# Tuning a minibinder against a Vagococcus 2'-5' RNA ligase family protein

The target is a 2'-5' RNA ligase family protein from Vagococcus, or possibly one domain of it.

Target sequence: MIILKRSLLWLPEFVEDEKVQQLRLHYDPLGSKIGPHLTFVFPFESPLTNEAIIGHMAHVLETVQPFEVVFSGVTGDWPSGYLYLNVKKGNDQLIALHDQLYQGLLSPYLWRECHYLPHITLGKTDDYEVFQEVLAKTQQWQPSYTINLQSIVLETIAEDQSSVIEYVHYLGDPC

Starting binder sequence: MFDYDAALEFARELYRNGEITSIRQAFKQVAEEFGFDPRIRKVLFELAKENPELMRDYRDYMFR

A model of the two together, with the target as the first chain:
Amino acid sequence: MIILKRSLLWLPEFVEDEKVQQLRLHYDPLGSKIGPHLTFVFPFESPLTNEAIIGHMAHVLETVQPFEVVFSGVTGDWPSGYLYLNVKKGNDQLIALHDQLYQGLLSPYLWRECHYLPHITLGKTDDYEVFQEVLAKTQQWQPSYTINLQSIVLETIAEDQSSVIEYVHYLGDPC
Amino acid sequence: MFDYDAALEFARELYRNGEITSIRQAFKQVAEEFGFDPRIRKVLFELAKENPELMRDYRDYMFR
Repeated sequence: MIILKRSLLWLPEFVEDEKVQQLRLHYDPLGSKIGPHLTFVFPFESPLTNEAIIGHMAHVLETVQPFEVVFSGVTGDWPSGYLYLNVKKGNDQLIALHDQLYQGLLSPYLWRECHYLPHITLGKTDDYEVFQEVLAKTQQWQPSYTINLQSIVLETIAEDQSSVIEYVHYLGDPC
Repeated sequence: MFDYDAALEFARELYRNGEITSIRQAFKQVAEEFGFDPRIRKVLFELAKENPELMRDYRDYMFR
């Protein structure tokens, strides 16, 4: 029995030389392991096959159409040390997708003790001075990005935390 | 059948004895001893609630 660590997530395409990834490479320990991402199904270990998870994604997402998302504003969470790029427009639709993807096959893996807030992680630090410095820099930056959600990926997370993309589900048919 | 209470006590003992120091190690040891079950995450969360340093590690291990 092979146990793999998986997630379902969105990898938004930001413009070239965008500051989001520049910050993540400097302040996020995962910056070089995976690009900017928004998670729908958080990492879970399971013996589920690619075929089973892909079938689940196809079923859940069958009628889901692409939609516009606006990323704007930065929130810091101390003492966890996380810095998040927040969602404004599209927040409720992203929450609905999170809920839908956790139904059925993946329902045993839902962490019921945690509220879901859509975001992109910009950084993580245990150093309060670094945390304050990054938060101040990001508040001066005042980020705002409009990106359409077009696809959701199945990821396998390697032991070194690097990202292996197993499948990309494209939302809707071409119009 | 997965024995949740036994798995939780097993994980507590390993941590108490210093045989595990991370959520990743705890998952591997519990799965090896009791077999895989989705409830292993709940075992690890309960252990993390009892031990602040593990709660930070639990967060990092379970989030992406």

All structures and binding effects here are computed predictions, not measurements.

## 1. Position 62

Q: Would alanine in place of the binder's Met62 help or hurt the interaction with the target?

A: Help, by prediction. Met62, in the binder's last helix, only grazes the target's Phe42 and Pro43. Alanine does likewise and also brushes Trp111, so a long, flexible side chain may be an unneeded burden here. This variant becomes the best design so far, the base for further mutations.

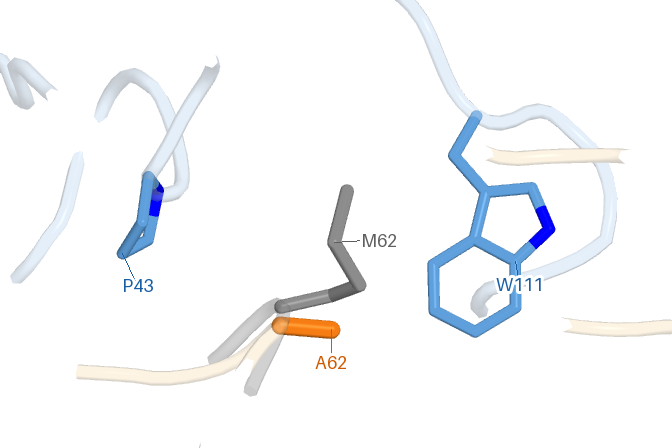
Alanine in place of Met62 near the target's Pro43 and Trp111, with the old side chain gray, the new one orange and target residues blue. In every panel, a dashed line is a polar contact in that particular model; the text counts only contacts that most of the models share.

## 2. Positions 24, 58 and 60

Q: Are lysine in place of Arg24, histidine in place of Tyr58 and serine in place of Asp60 harmful or helpful to the complex?

A: Harmful, in the model. Lys24 trades a like-charge encounter with the target's Lys5 for a salt bridge to its Glu159, and His58 still rests on the target's Trp111. Uncharged Ser60, however, loses the salt bridge to the target's Lys124. That may contribute, but the mutations' effects cannot be separated.

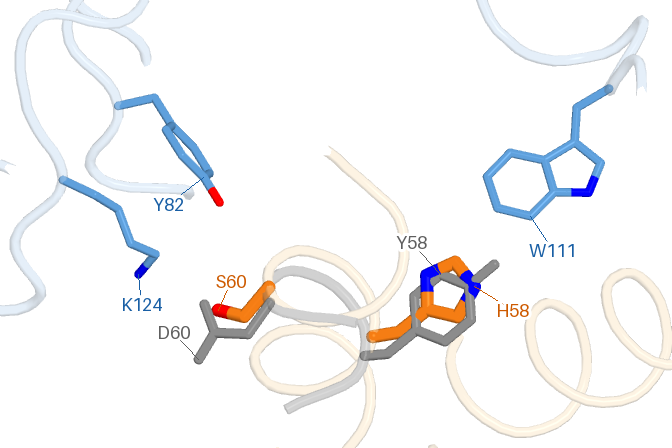
Serine in place of Asp60 and histidine in place of Tyr58, with the target's Tyr82, Trp111 and Lys124.

## 3. Positions 28, 60 and 62

Q: Would glutamate in place of Lys28, glycine in place of Asp60 and leucine in place of Ala62 disrupt binding?

A: Yes, predicted binding is badly disrupted. Salt bridges vanish from position 28 to the target's Glu159, from 60 to its Lys124 and from Arg56 to its Asp126. Leu62 makes only glancing contact. Lost charge pairing is a plausible cause, and glycine may also loosen the last helix.

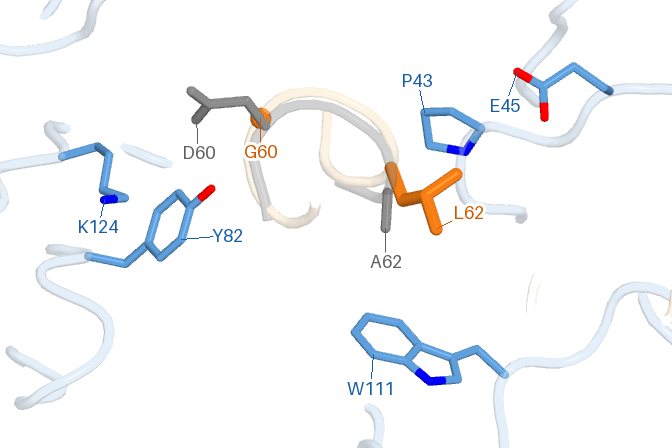
Leucine in place of Ala62 and glycine in place of Asp60, with the target's Pro43, Trp111 and Lys124.

## 4. Position 28

Q: What does arginine in place of Lys28 do to affinity for the target?

A: It leaves predicted affinity about unchanged. From the binder's second helix, either side chain forms a salt bridge with the target's Glu159, suggesting that the charge matters more than its carrier. Lys28 stays.

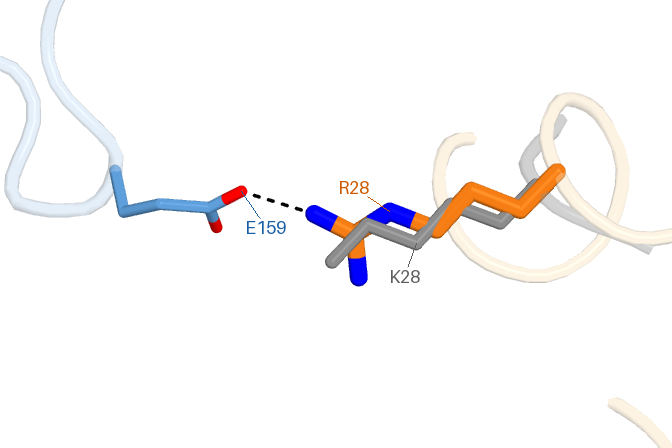
Arginine in place of Lys28, with the target's Glu159.

## 5. Positions 27, 59 and 64

Q: Would asparagine in place of Phe27, asparagine in place of Arg59 and lysine in place of Arg64 help or hurt the interaction?

A: Hurt greatly, by prediction, and the binder can no longer be placed reliably. Before mutation, Phe27 lies against the target's Ile3 and Glu45, while Arg59 hardly engages. Arg64, the binder's last residue, nestles against the target's Ile34, Pro43 and Ile157, pairs with Glu155, and hydrogen-bonds to His37 and Gln161. Lysine keeps the charge but lacks arginine's flat guanidinium group. Changing 27 or 64 seems the likelier cause.

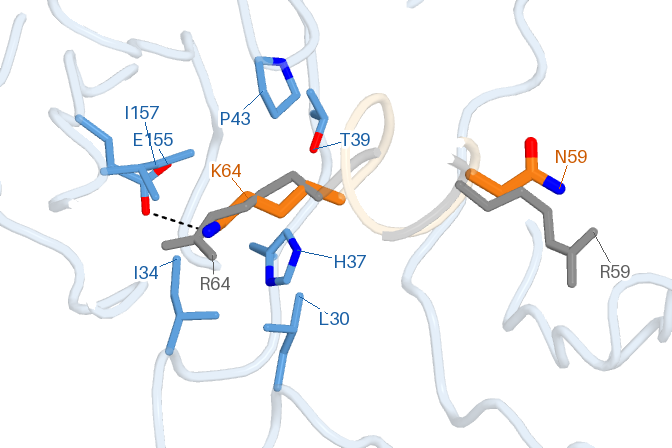
Lysine in place of Arg64 and asparagine in place of Arg59, with the target's Ile34, His37, Pro43, Glu155 and Ile157.

## 6. Positions 28, 45 and 59

Q: Are leucine in place of Lys28, valine in place of Phe45 and valine in place of Arg59 harmful or helpful to the complex?

A: Very harmful, as modelled. Leu28 cannot pair with the target's Glu159. Val45, in the third helix, keeps the target's Trp111 but no longer reaches Glu113. Val59 gains contact with the target's Tyr82, apparently too little to compensate.

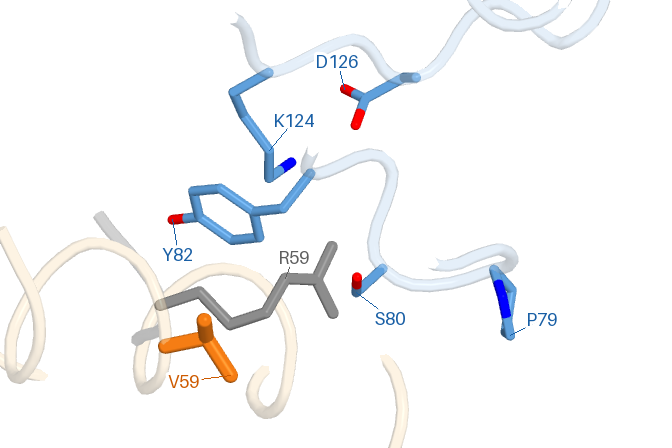
Valine in place of Arg59, with the target's Pro79, Ser80 and Tyr82.

## 7. Positions 24, 41 and 64

Q: Would lysine in place of Arg24, methionine in place of Arg41 and isoleucine in place of Arg64 disrupt binding?

A: Yes, predicted binding suffers heavily, and the binder docks differently. Lys24 pairs with the target's Glu159, but Met41 leaves its Trp111 and Ile64 holds no lasting contact. Arg64 may be an anchor that a purely nonpolar side chain cannot replace, though it is not changed alone.

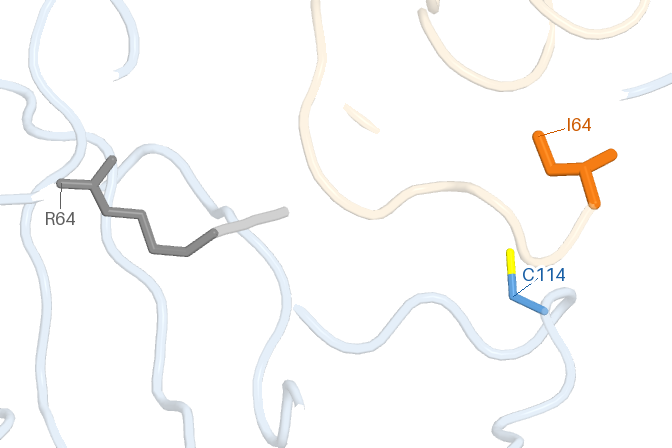
Isoleucine in place of Arg64 near the target's Cys114, with the old binder superimposed on the new placement.

## 8. Positions 41, 58 and 59

Q: What do leucine in place of Arg41, phenylalanine in place of Tyr58 and methionine in place of Arg59 do to affinity?

A: They lower predicted affinity. Leu41 and Phe58 both keep contact with the target's Trp111, and Met59 stays marginal. Elsewhere, Phe27, Lys28 and Tyr61 lose contacts with the target's Ile3, Glu159 and Lys5, respectively. Arg56 gains a hydrogen bond to the target's Pro79 backbone, but the interface seems to loosen overall.

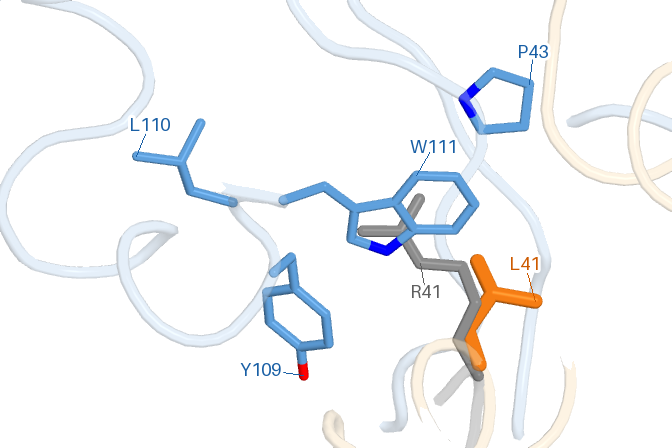
Leucine in place of Arg41, with the target's Pro43, Tyr109 and Trp111.

## 9. Position 41

Q: Would isoleucine in place of Arg41 help or hurt the interaction?

A: Hurt, and the predicted loss is large. Arg41 reaches from the third helix to the target's Trp111. Ile41 finds no stable partner, and Phe27 slips off the target's Ile3. A short, branched, nonpolar side chain probably fits this spot poorly.

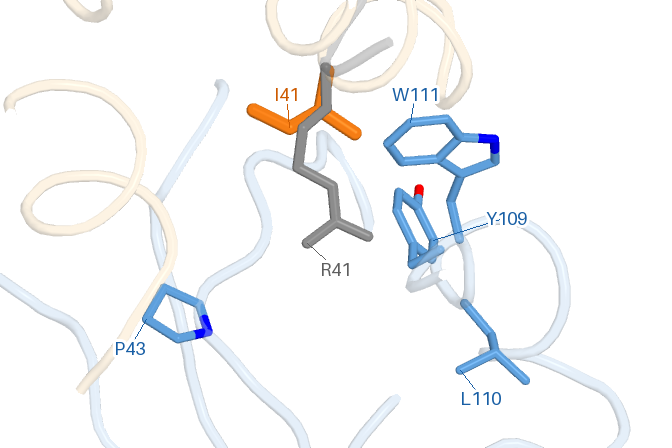
Isoleucine in place of Arg41, with the target's Pro43, Tyr109 and Trp111.

## 10. Positions 24, 27 and 56

Q: Are methionine in place of Arg24, proline in place of Phe27 and leucine in place of Arg56 harmful or helpful to the complex?

A: Strongly harmful, by prediction. Met24 finds no partner, and Pro27 gives up the target's Ile3. Leu56 swaps the salt bridge to the target's Asp126 for contact with Pro79 and Ser80. Lys28, Tyr61 and Arg64 also lose contacts, perhaps because proline distorts the second helix.

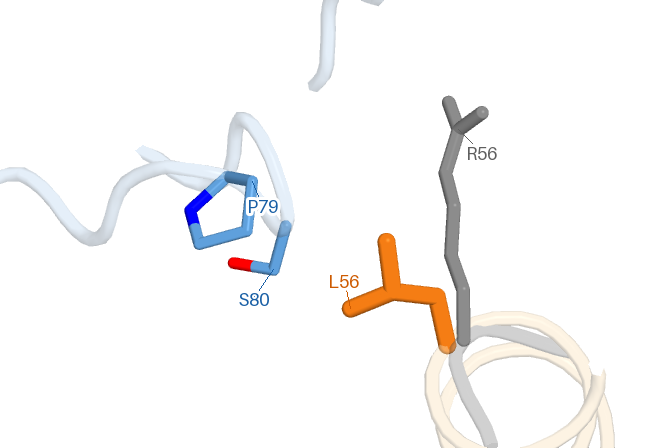
Leucine in place of Arg56 near the target's Pro79 and Ser80, with the old binder superimposed on the new placement.

## 11. Position 41

Q: Would glutamine in place of Arg41 disrupt binding?

A: No, predicted binding looks undisturbed. Gln41 leaves the target's Trp111 and only skims Pro43 and Phe44. Phe27 loses the target's Ile3, while Arg24 gains contact with its Lys5 and a salt bridge to its Glu45. Position 41 thus seems not to need a positive charge. With no gain, Arg41 stays.

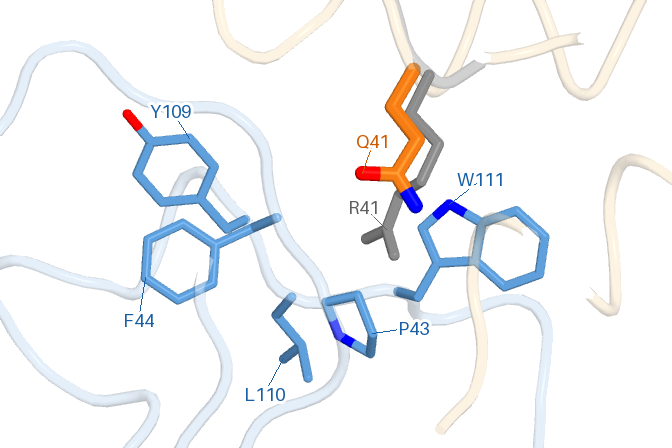
Glutamine in place of Arg41, with the target's Pro43, Phe44 and Trp111.

## 12. Positions 41, 56 and 60

Q: What do tyrosine in place of Arg41, phenylalanine in place of Arg56 and tyrosine in place of Asp60 do to affinity?

A: They lower predicted affinity sharply. Tyr41 moves from the target's Trp111 to Phe44, Glu45 and Tyr109, hydrogen-bonding to the Glu45 backbone. The rings at 56 and 60 lean on the target's Lys124, and Phe56 also on Asp126, but both salt bridges are gone. This charged patch probably prefers opposite charges to aromatic bulk.

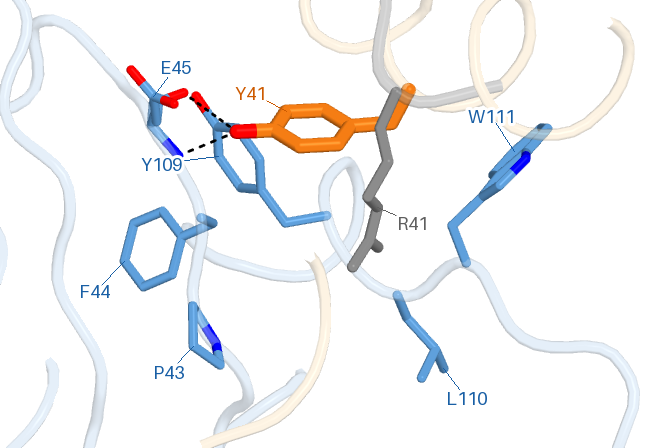
Tyrosine in place of Arg41, with the target's Phe44, Glu45, Tyr109 and Trp111.

## 13. Position 50

Q: Would glycine in place of Glu50 help or hurt the interaction?

A: Neither, really, in the prediction. This third-helix position has no lasting contact with the target before or after. Arg64 loses its backbone hydrogen bond to the target's His37, at no evident cost. Glu50 stays.

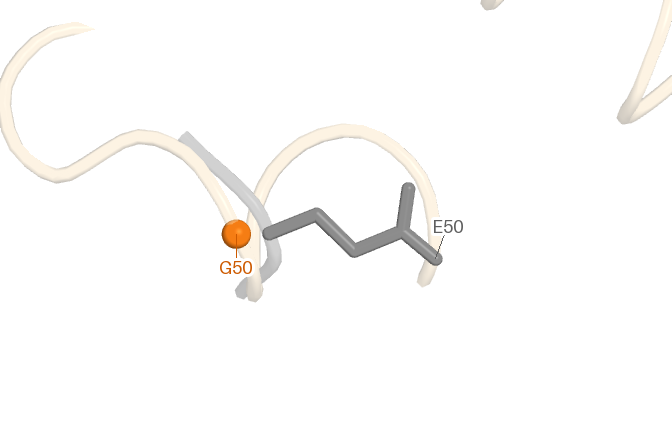
Glycine in place of Glu50, with no target residue near enough to draw.

## 14. Position 58

Q: Is valine in place of Tyr58 harmful or helpful to the complex?

A: Very harmful, as computed. Tyr58 extends from the last helix onto the target's Trp111, a contact valine cannot hold. Arg41 picks up the target's Tyr109 and Lys49 pairs with its Glu113, but these apparently cannot replace the meeting of large aromatic rings.

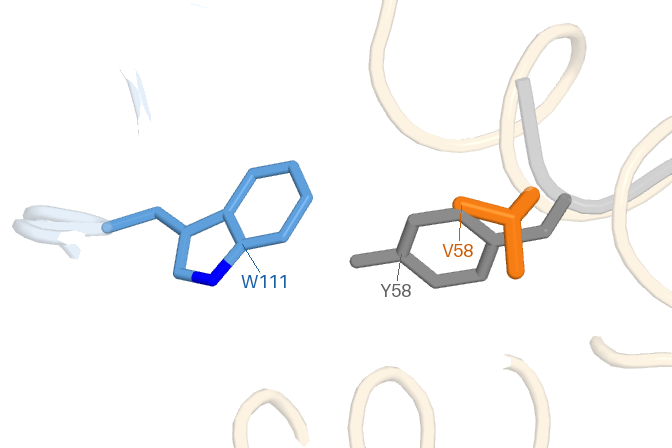
Valine in place of Tyr58, with the target's Trp111.

## 15. Position 41

Q: Would leucine in place of Arg41, on its own, disrupt binding?

A: Yes, predicted binding weakens. Leu41 only brushes the target's Pro43 and Trp111, while Phe27, Phe63 and Arg64 lose contact with its Ile3, Cys114 and His37, respectively. Since glutamine is tolerated and both leucine and isoleucine are not, this position may favor a polar group.

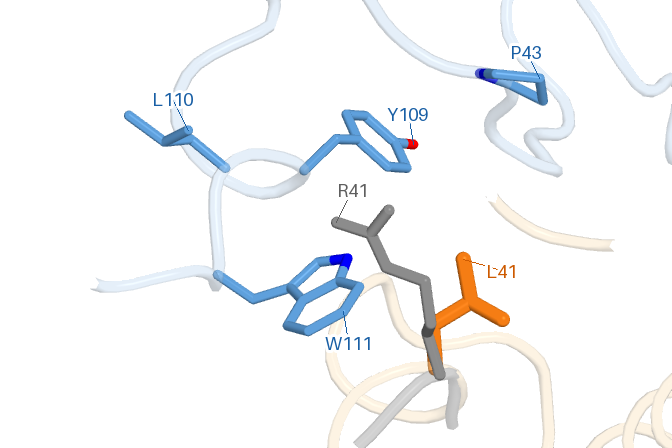
Leucine in place of Arg41, with the target's Pro43, Tyr109 and Trp111.

## 16. Positions 24, 36 and 41

Q: What do serine in place of Arg24, histidine in place of Phe36 and histidine in place of Arg41 do to affinity?

A: They raise predicted affinity. Ser24 makes no steady contact but removes a positive charge near the target's Lys5. His36, in a loop, keeps phenylalanine's contacts with the target's Ile3, Ser46, Pro47 and Tyr109, and now hydrogen-bonds to the Glu45 backbone. His41 bonds to that backbone too, leaving the target's Trp111 for Phe44, Glu45 and Tyr109.

Rings that both pack and hydrogen-bond may suit this stretch. Still, Tyr41 makes the same contacts in variant 12, and no mutation here can be credited alone. All three carry forward as the best design so far.

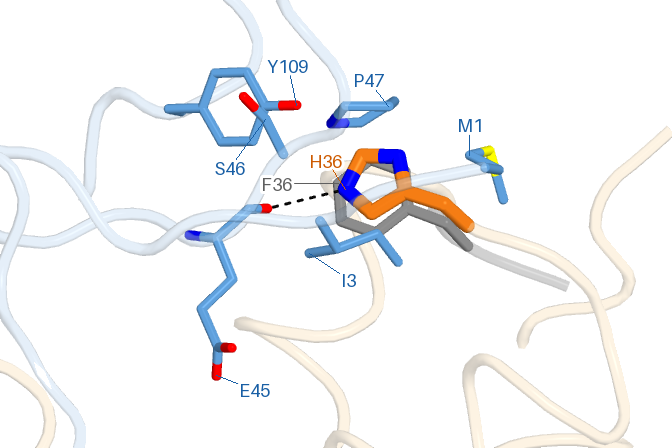
Histidine in place of Phe36, with the target's Ile3, Glu45, Ser46, Pro47 and Tyr109.

## 17. Position 62

Q: Would leucine in place of Ala62 help or hurt the interaction?

A: Hurt, by prediction. Where alanine grazes the target's Phe42 and Pro43, leucine presses on Trp111, and contacts shift elsewhere. His36 loses the target's Ile3 and Glu45 backbone but bonds to Tyr109, Ser24 and Lys28 gain contacts, and Arg56 loses packing against the target's Asp126. Alanine outdoes both methionine and leucine, so bulk here may nudge the binder out of its preferred fit.

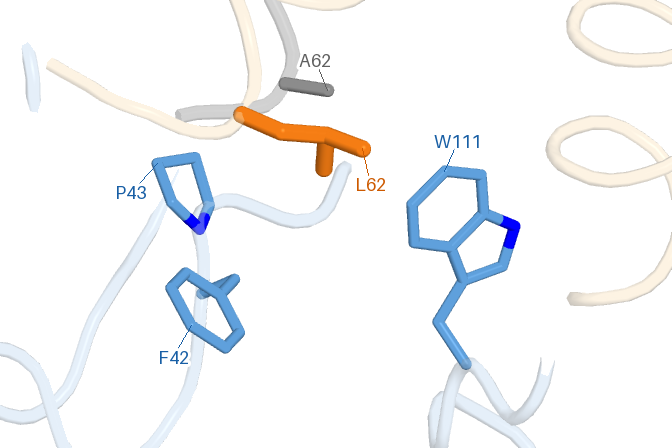
Leucine in place of Ala62, with the target's Phe42, Pro43 and Trp111.

## 18. Positions 38, 60 and 64

Q: Are phenylalanine in place of Pro38, tryptophan in place of Asp60 and methionine in place of Arg64 harmful or helpful to the complex?

A: Severely harmful, by prediction, with no trustworthy binding arrangement found. Before mutation, Pro38 sits against the target's Pro108 and Tyr109, Asp60 pairs with its Lys124, and Arg64 holds its polar network. Lost charges and added bulk could both contribute.

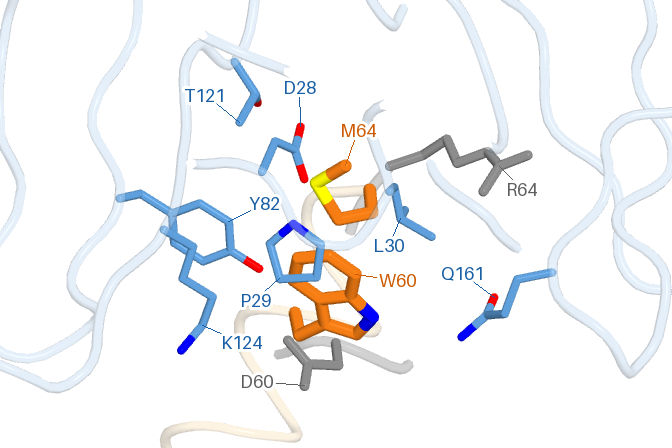
Methionine in place of Arg64 and tryptophan in place of Asp60, with the target's Leu30, Tyr82, Lys124 and Gln161.

## 19. Position 58

Q: Would histidine in place of Tyr58, on its own, disrupt binding?

A: Yes, predicted binding falls steeply. His58 still lies on the target's Trp111, but Phe63 loses that residue and Arg56 loses packing against the target's Asp126. A smaller, more polar ring may support this region less well, although the contacts do not fully explain so large a drop.

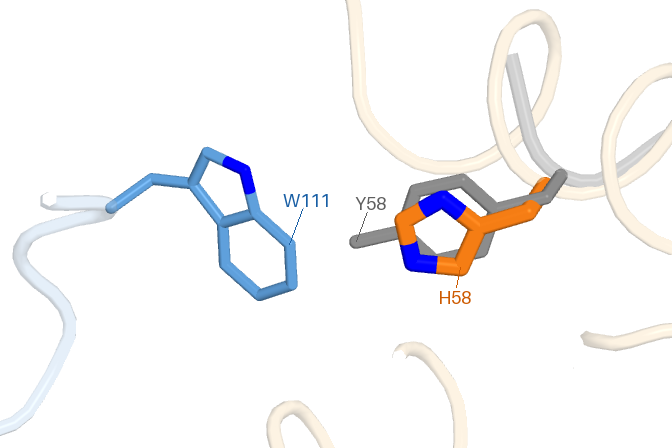
Histidine in place of Tyr58, with the target's Trp111.

## The best design and its lessons

Variant 16 is the best overall, carrying Ser24, His36, His41 and Ala62. Its modelled interface is confident, and it is predicted to bind far better than the starting design.

Final binder sequence: MFDYDAALEFARELYRNGEITSISQAFKQVAEEFGHDPRIHKVLFELAKENPELMRDYRDYAFR

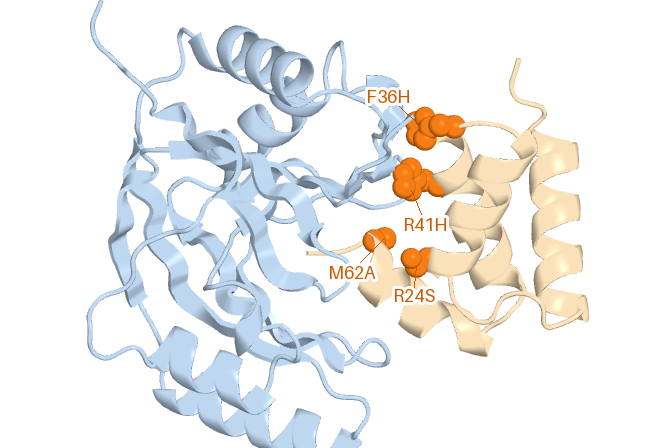
The final complex, with the target pale blue, the binder pale orange and side chains that differ from the start as orange spheres.

The predictions favor aromatic side chains around the target's Trp111, supplied by the binder's Phe45, Tyr58 and Phe63. Tyr58 has the clearest support, since valine and histidine each cost heavily. Nearby, position 62 does best small.

Along the target's Phe44 to Pro47 and Tyr109, the favored design pairs packing with hydrogen bonds through His36 and His41, a gain seen only together with Ser24. The binder's Phe27 covers the target's Ile3 and Glu45, and Pro38 meets its Pro108 and Tyr109. Tyr61, never mutated, both packs and hydrogen-bonds with the target's Lys5 and Glu45.

The predictions also favor matched charges: binder lysine or arginine at 28 for the target's Glu159, Arg56 for its Asp126, Asp60 for its Lys124, and Arg64 for its Glu155 and the surrounding pocket. Every variant giving up one of these fares worse, though always alongside other mutations.

The changes to avoid, by these predictions, are leucine or isoleucine at 41, a smaller side chain at 58, bulk at 62 and, more tentatively, replacing Phe27 or Arg64 or trading salt bridges for nonpolar contact.